A tyrosine on a strand of the target, a GFA family protein from an unclassified Novosphingobium, lay in a site made of other aromatic rings, several leucines and a glycine-rich loop. A 63-residue helical minibinder was modelled against this site. All structures and effects described here came from computation, and none from experiment.

Target sequence: MATARCSCGQLSLEVEGEPVLNALCHCSDCRRRTGSAFGWQAYFLEAQVSPPSGQSKARSVPVAEPQTRHFCTECGTTLWWTQGLGPGLIGVPGGAFEANALEEPNASYRDENRCSWLSIPGGWTVYP

Starting binder: SERAEQLFKALDLSVFSEEDRKEILEILKNRDKKKLRKFMKRHPEDPDHFPFIIYYVDQSSNN

In the starting model, binder helix 1 and the following loop met target Leu45 and the loop from Leu85 to Leu89. Helix 4 lay across target Leu21, Tyr43, Asn106, Tyr109 and Tyr127. Below, mutated residues are always the binder's, and the residues they touch are the target's.

Round 1 put isoleucine in place of Ala10, which packed on Leu89 from helix 1, and alanine in place of loop residue Val15, which grazed Leu85. Carrying both, the binder was predicted to be impaired relative to the starting design, then the running best. No reliable pose emerged, so crowding by the branched isoleucine remained only a possibility.

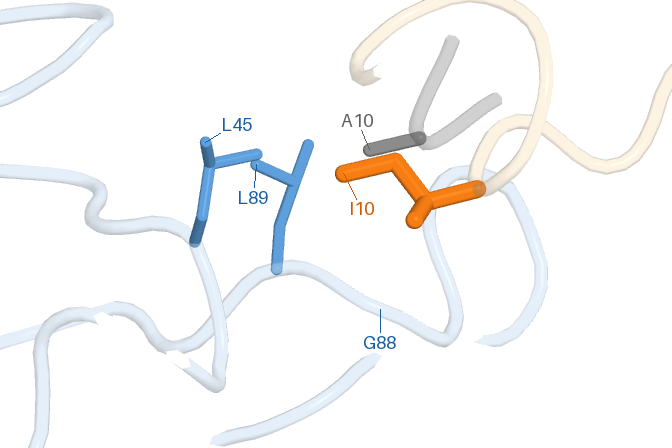
Isoleucine in place of Ala10 near target Leu45, Gly88 and Leu89, with the old side chain gray, the new one orange and target residues blue. Only one of the repeated predictions is pictured each time, with dashes for its possible hydrogen bonds; the text goes by what most predictions agree on, which may be fewer bonds.

Round 2 tested lysine in place of His49 and glutamate in place of Asp58, both in helix 4. His49 had packed on Ala64 and Glu65 and hydrogen-bonded to the Ala64 backbone, while Asp58 had bonded to Tyr127. With these in place, the modelled binder plausibly bound about as well as before, and the running best stood. Lys49 only brushed Ala64 and Leu85, and Glu58 packed on Thr125 and Tyr127. Either the lost hydrogen bonds mattered little or the new packing offset them.

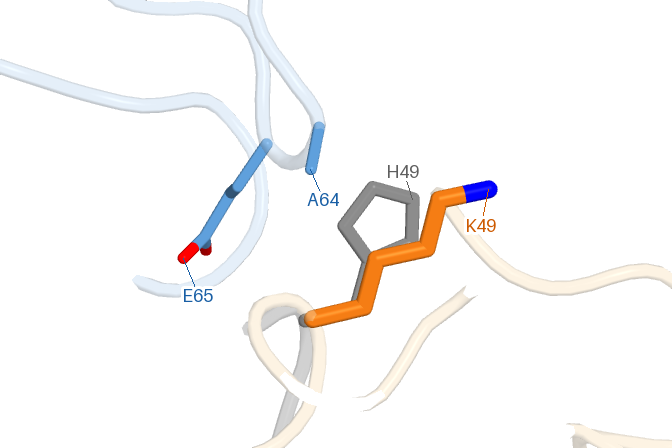
Lysine in place of His49 near target Ala64 and Glu65.

Round 3 introduced leucine in place of Arg3, which grazed Glu18 and Val20 from helix 1, and histidine in place of Tyr55 in helix 4. The tyrosine had packed on Leu21, Asn106, Ala107 and Tyr109 and bonded to Asn106 and the Asn22 backbone. Bearing these mutations, the binder was predicted to bind far more strongly and became the running best. Leu3 lightly touched Val20 and Leu45, while His55 packed on Leu21 and Tyr109 and bonded to Asn106 and Tyr109. The pose shifted, bringing binder Asp12 and His49 against Leu85 and drawing binder Phe52 off Gln83. Leucine may have suited its nonpolar neighbours better than arginine, but neither mutation could be credited alone.

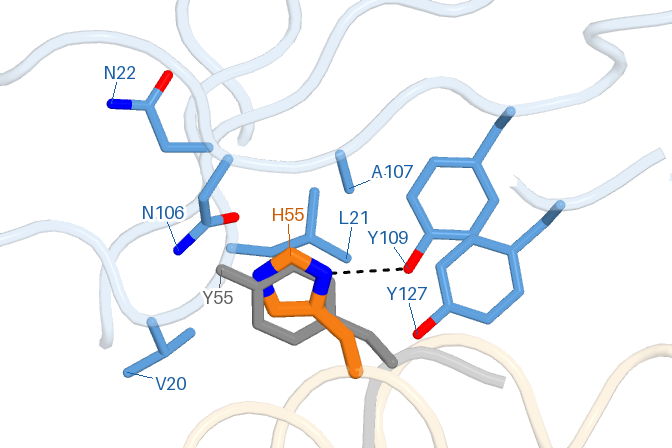
Histidine in place of Tyr55 among target Leu21, Asn22, Asn106 and Tyr109.

Round 4 placed leucine at Gln6, which packed on Leu45 from helix 1, and isoleucine at loop residue Leu11, which skimmed Leu85, Gly86, Pro87 and Leu89. The predicted interaction suffered greatly, and the pair was dropped. In a different pose, Leu6 lay on Pro87 and Ile11 only grazed Leu85. Even this modest reshaping apparently disturbed the fit along the target loop.

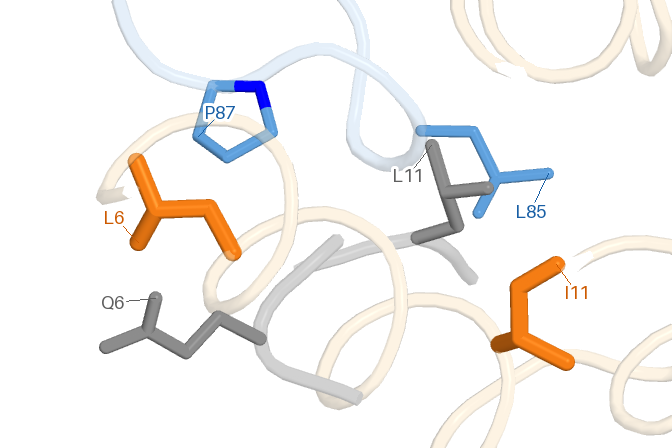
Isoleucine in place of Leu11 and leucine in place of Gln6 near target Leu85 and Pro87, with the old binder laid onto the new pose.

Round 5 tried asparagine in place of Ala10 and glutamate in place of Asp12. In the running best, Ala10 packed on Gly88 and Leu89 and Asp12 on Leu85 and Pro87, and their backbones bonded to those of Gly88 and Leu85, respectively. The variant was greatly impaired in computed binding and was set aside. The binder docked differently, with Asn10 on Leu85 and Glu12 making no lasting contact. Backbone pairing requires close approach, which the larger side chains may have hindered.

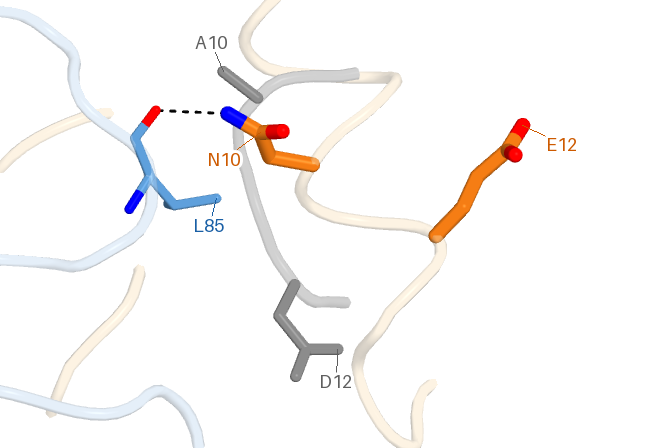
Asparagine in place of Ala10 and glutamate in place of Asp12 near target Leu85, with the old binder superposed on the new pose.

Round 6 combined glycine in place of Ala10, the residue against Gly88 and Leu89, with serine in place of Asp58, the hydrogen-bond partner of Tyr127. The model suggested much worse binding, and neither was kept. In the altered pose, Gly10 merely brushed Gly84, and Ser58 scarcely reached Tyr127. Glycine removes a packing methyl group and tends to loosen helices, so small size alone may not have sufficed at position 10.

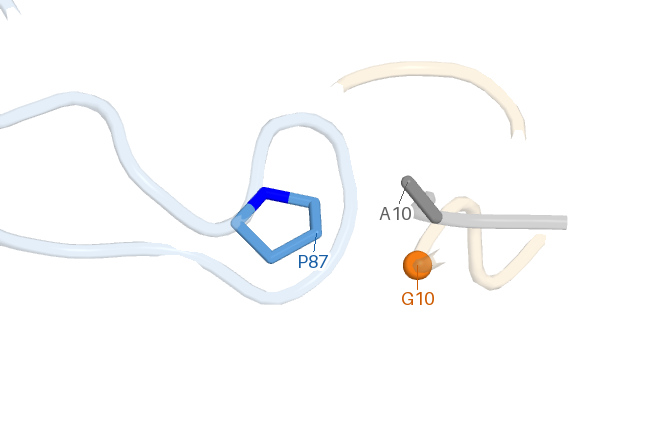
Glycine in place of Ala10 near target Pro87, with the old binder laid onto the new pose.

Round 7 put threonine in place of both Asp12 and His49, which each packed on Leu85, with Asp12 also bonding to its backbone. Bearing these, the binder was expected to bind far less strongly, leaving the running best unchanged. It adopted another pose, with Thr12 off the target and Thr49 just touching Ala64 and Glu65. Losing both contacts with Leu85 probably weakened the hold on the loop.

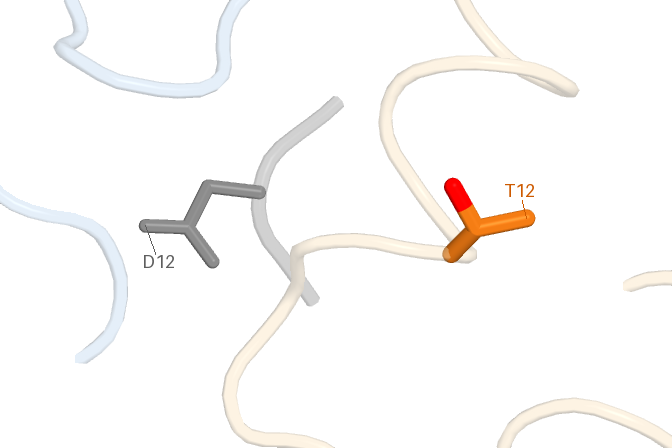
Threonine in place of Asp12, with the old binder laid onto the new pose and no target residue near enough to draw.

Round 8 introduced alanine in place of Lys35 in helix 3 and glycine in place of Pro47 in helix 4, neither of which had steady contact with the target. The predicted interaction benefited, and both were carried forward. The new residues also stayed clear of the target, so contacts did not explain the gain.

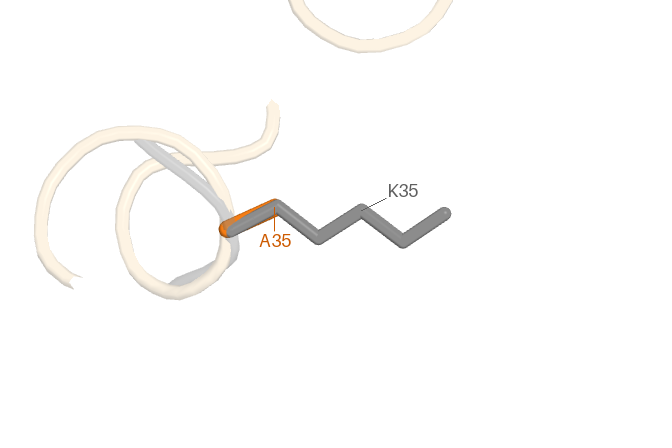
Alanine in place of Lys35, with no target residue near enough to draw.

Round 9 tested histidine in place of Asp46, a loop residue without lasting target contact, and tyrosine in place of His55, which packed on Leu21 and Tyr109 and bonded to the latter. Carrying these, the binder was severely impaired in predicted binding and was discarded. No dependable pose was found, leaving the cause unresolved.

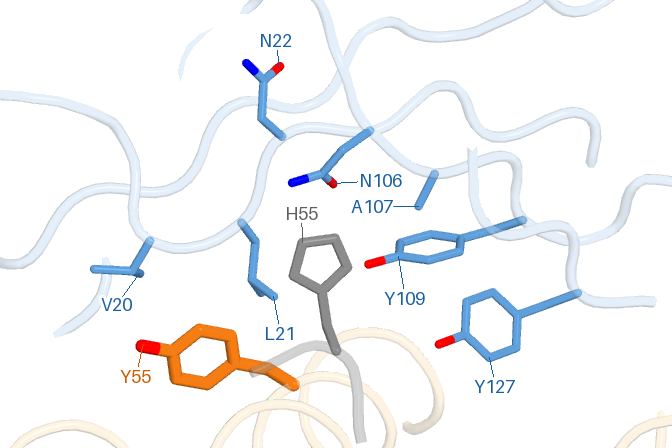
Tyrosine in place of His55 near target Leu21, Asn106 and Tyr109.

Round 10 paired arginine in place of Leu3, lightly touching Val20 and Leu45, with tyrosine in place of His55, against Leu21 and Tyr109. With both starting residues restored, the modelled binder plausibly bound much worse and was not retained. Arg3 made no steady contact, and Tyr55 moved onto Val20, Leu21 and Leu89. The shift brought binder Arg37 and Met40 onto Tyr127 but cost Ala10 its hold on Gly88 and Asp12 its packing on Leu85. This reversal supported the value of the round 3 pair without separating its members.

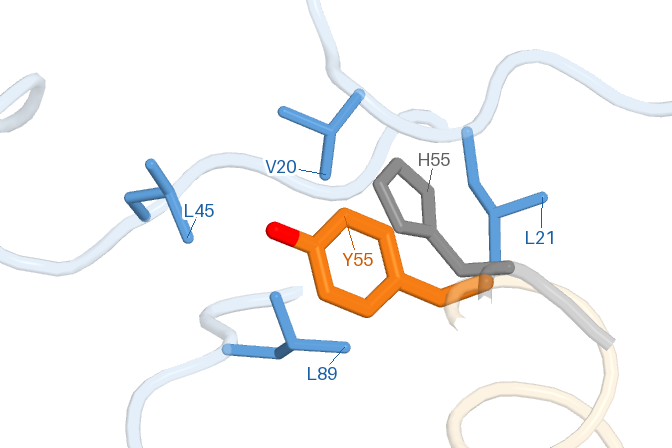
Tyrosine in place of His55 near target Val20, Leu21, Leu45 and Leu89, with the old binder superposed on the new pose.

Round 11 used serine in place of Ile54, which packed on Tyr127 from helix 4, and tyrosine in place of His55, its neighbour on Leu21 and Tyr109. The binder was predicted to bind far less strongly, and the running best stood. In a different pose, Ser54 touched both target tyrosines and bonded to Tyr109, while Tyr55 packed only on Leu21. A new hydrogen bond may have been a poor exchange for isoleucine's nonpolar bulk.

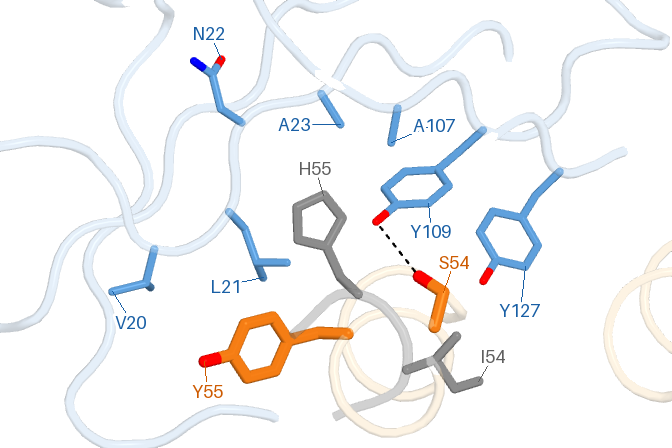
Tyrosine in place of His55 and serine in place of Ile54 near target Leu21, Tyr109 and Tyr127.

Round 12 brought valine in place of Asp48, which sat near the like-charged Glu65, and leucine in place of Phe52, which packed on Leu21, Tyr43, Gln83 and Leu89. Both lay in helix 4. The computed interaction suffered heavily, and neither was adopted. Val48 packed on Leu85, but Leu52 kept only Leu21 and Leu89. Losing the ring's reach to Tyr43 and Gln83 probably outweighed any relief of charge repulsion.

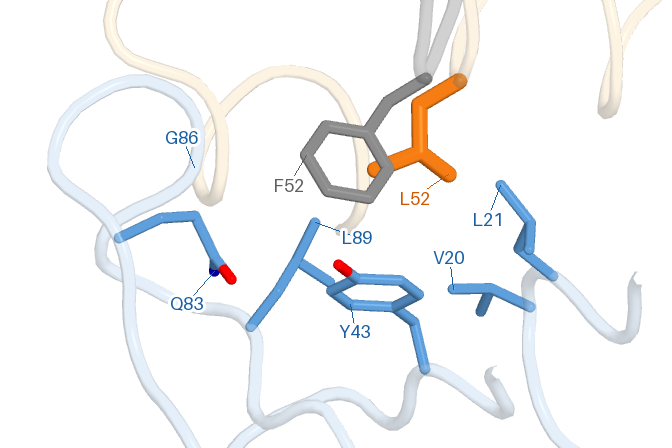
Leucine in place of Phe52 among target Leu21, Tyr43, Gln83 and Leu89.

Round 13 tried phenylalanine in place of Gln6, on Leu45, and leucine in place of Ala10, on Gly88 and Leu89. Carrying them, the binder was greatly impaired in predicted binding and was dropped. The pose changed, leaving Phe6 without a steady partner and Leu10 grazing Leu85 and Gly86. This face of helix 1 seemed to have little room for extra bulk.

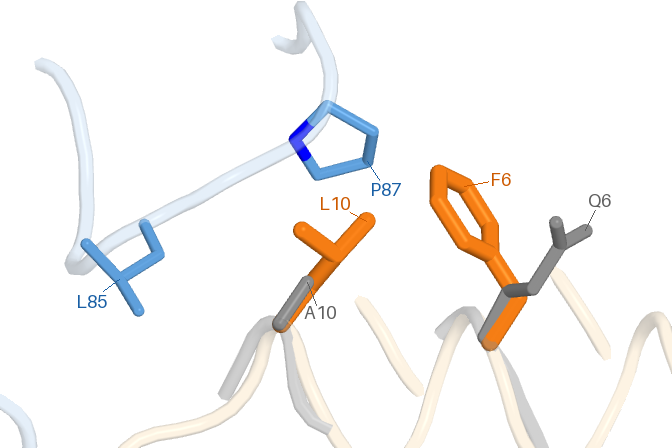
Leucine in place of Ala10 and phenylalanine in place of Gln6 near target Leu85 and Pro87, with the old binder laid onto the new pose.

Round 14 put glutamine in place of Phe52, seated among Leu21, Tyr43, Gln83 and Leu89, and phenylalanine in place of His55, bonded to Tyr109. The model pointed to much worse binding, so the running best remained. In another pose, Gln52 bonded to the Gln83 backbone and packed on Pro87, while Phe55 covered Val20, Leu21, Leu45 and Leu89. With no ring at position 52 and no polar group at 55, helix 4 may have lost what aligned it.

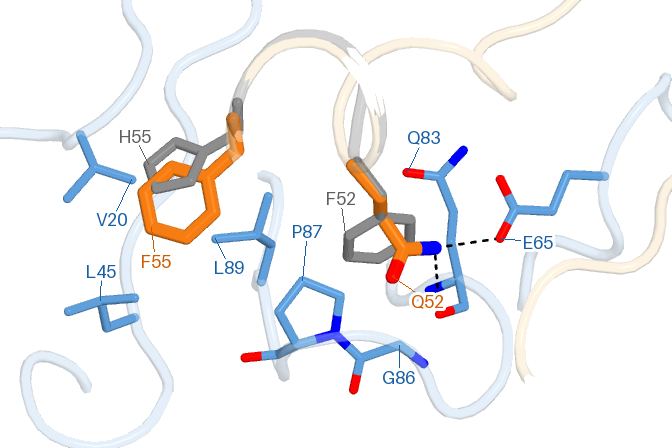
Phenylalanine in place of His55 and glutamine in place of Phe52 near target Val20, Gln83, Pro87 and Leu89, with the old binder laid onto the new pose.

Round 15 tested phenylalanine in place of Leu3, which brushed Val20 and Leu45, and threonine in place of Asp48, near Glu65. Bearing these, the binder was expected to bind less strongly and was not kept. Phe3 packed on Val20 and Leu45, Thr48 on Glu65, and binder Leu7 gained Val20. These added contacts did not account for the decline.

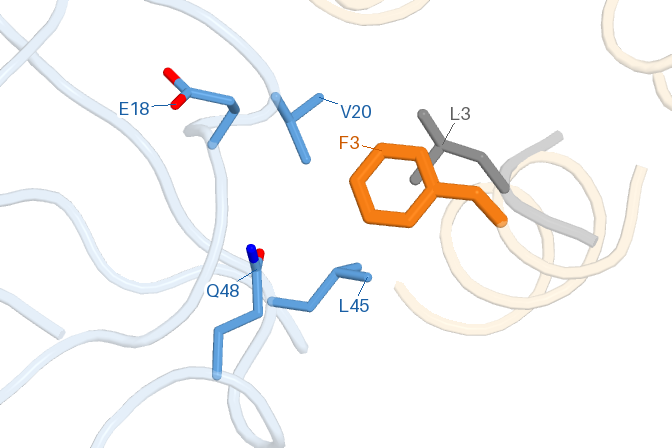
Phenylalanine in place of Leu3 near target Glu18, Val20 and Leu45.

Round 16 introduced arginine in place of Met40, a helix 3 residue with no lasting target contact, and tyrosine in place of His55, on Leu21 and Tyr109. The predicted interaction benefited, and this variant became the running best. Arg40 stayed off the target, while Tyr55 packed on Val20, Leu21, Asn106 and Ala107 and bonded to Asn106 and the Asn22 backbone. Since tyrosine had also appeared in three much poorer variants, its value seemed to depend on the accompanying residues, and any part played by Arg40 was unexplained.

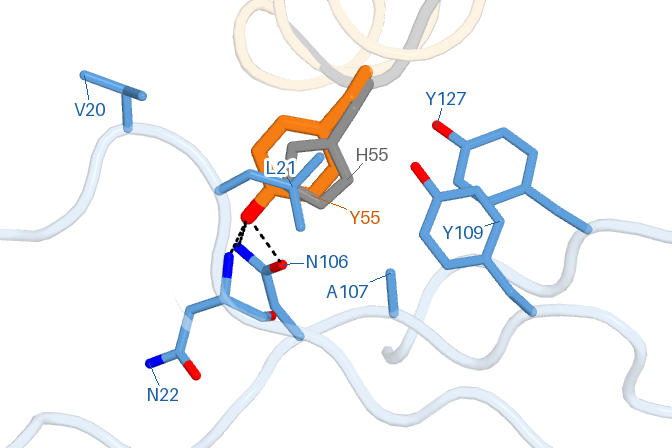
Tyrosine in place of His55 among target Val20, Leu21, Asn22, Asn106 and Ala107.

The round 16 design was the best overall, with a confidently modelled interface and far better predicted binding than the start. It carried Leu3, Ala35, Arg40 and Gly47, and position 55 had returned to tyrosine.

Final binder: SELAEQLFKALDLSVFSEEDRKEILEILKNRDKKALRKFRKRHPEDGDHFPFIIYYVDQSSNN

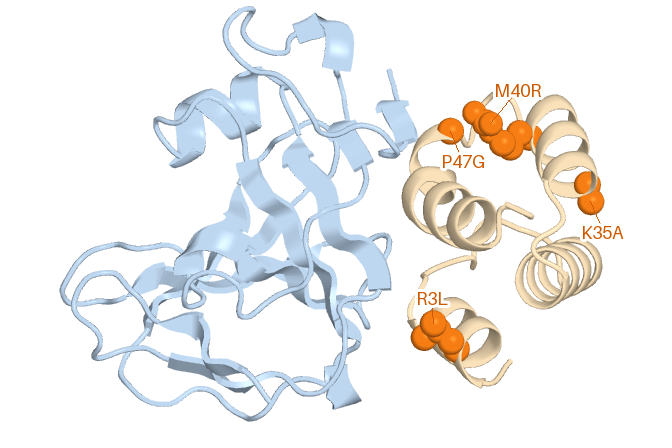
The final complex, with the target pale blue, the binder pale orange and side chains that differ from the start as orange spheres.

The predictions favored a binder that held the target loop closely, with alanine at position 10 and aspartate at 12 pairing their backbones with Gly88 and Leu85. Binder Gln6, Leu7 and His49 added packing on target Leu45, Leu89 and Leu85, and leucine was preferred at position 3. On helix 4, they favored phenylalanine at 52 against Leu21, Tyr43 and Leu89, and nonpolar isoleucine at 54 against Tyr127. Position 55 suited a ring able to hydrogen-bond, either histidine or tyrosine depending on context, with binder Asp58 and Gln59 supplying further bonds to Tyr127 and Asn106. Because mutations always came in pairs, these preferences remained inferences. The models argued against enlarging or removing the side chain at 10, replacing Gln6 or Asp12, giving up the ring at 52, and adding contacts at the cost of the pose.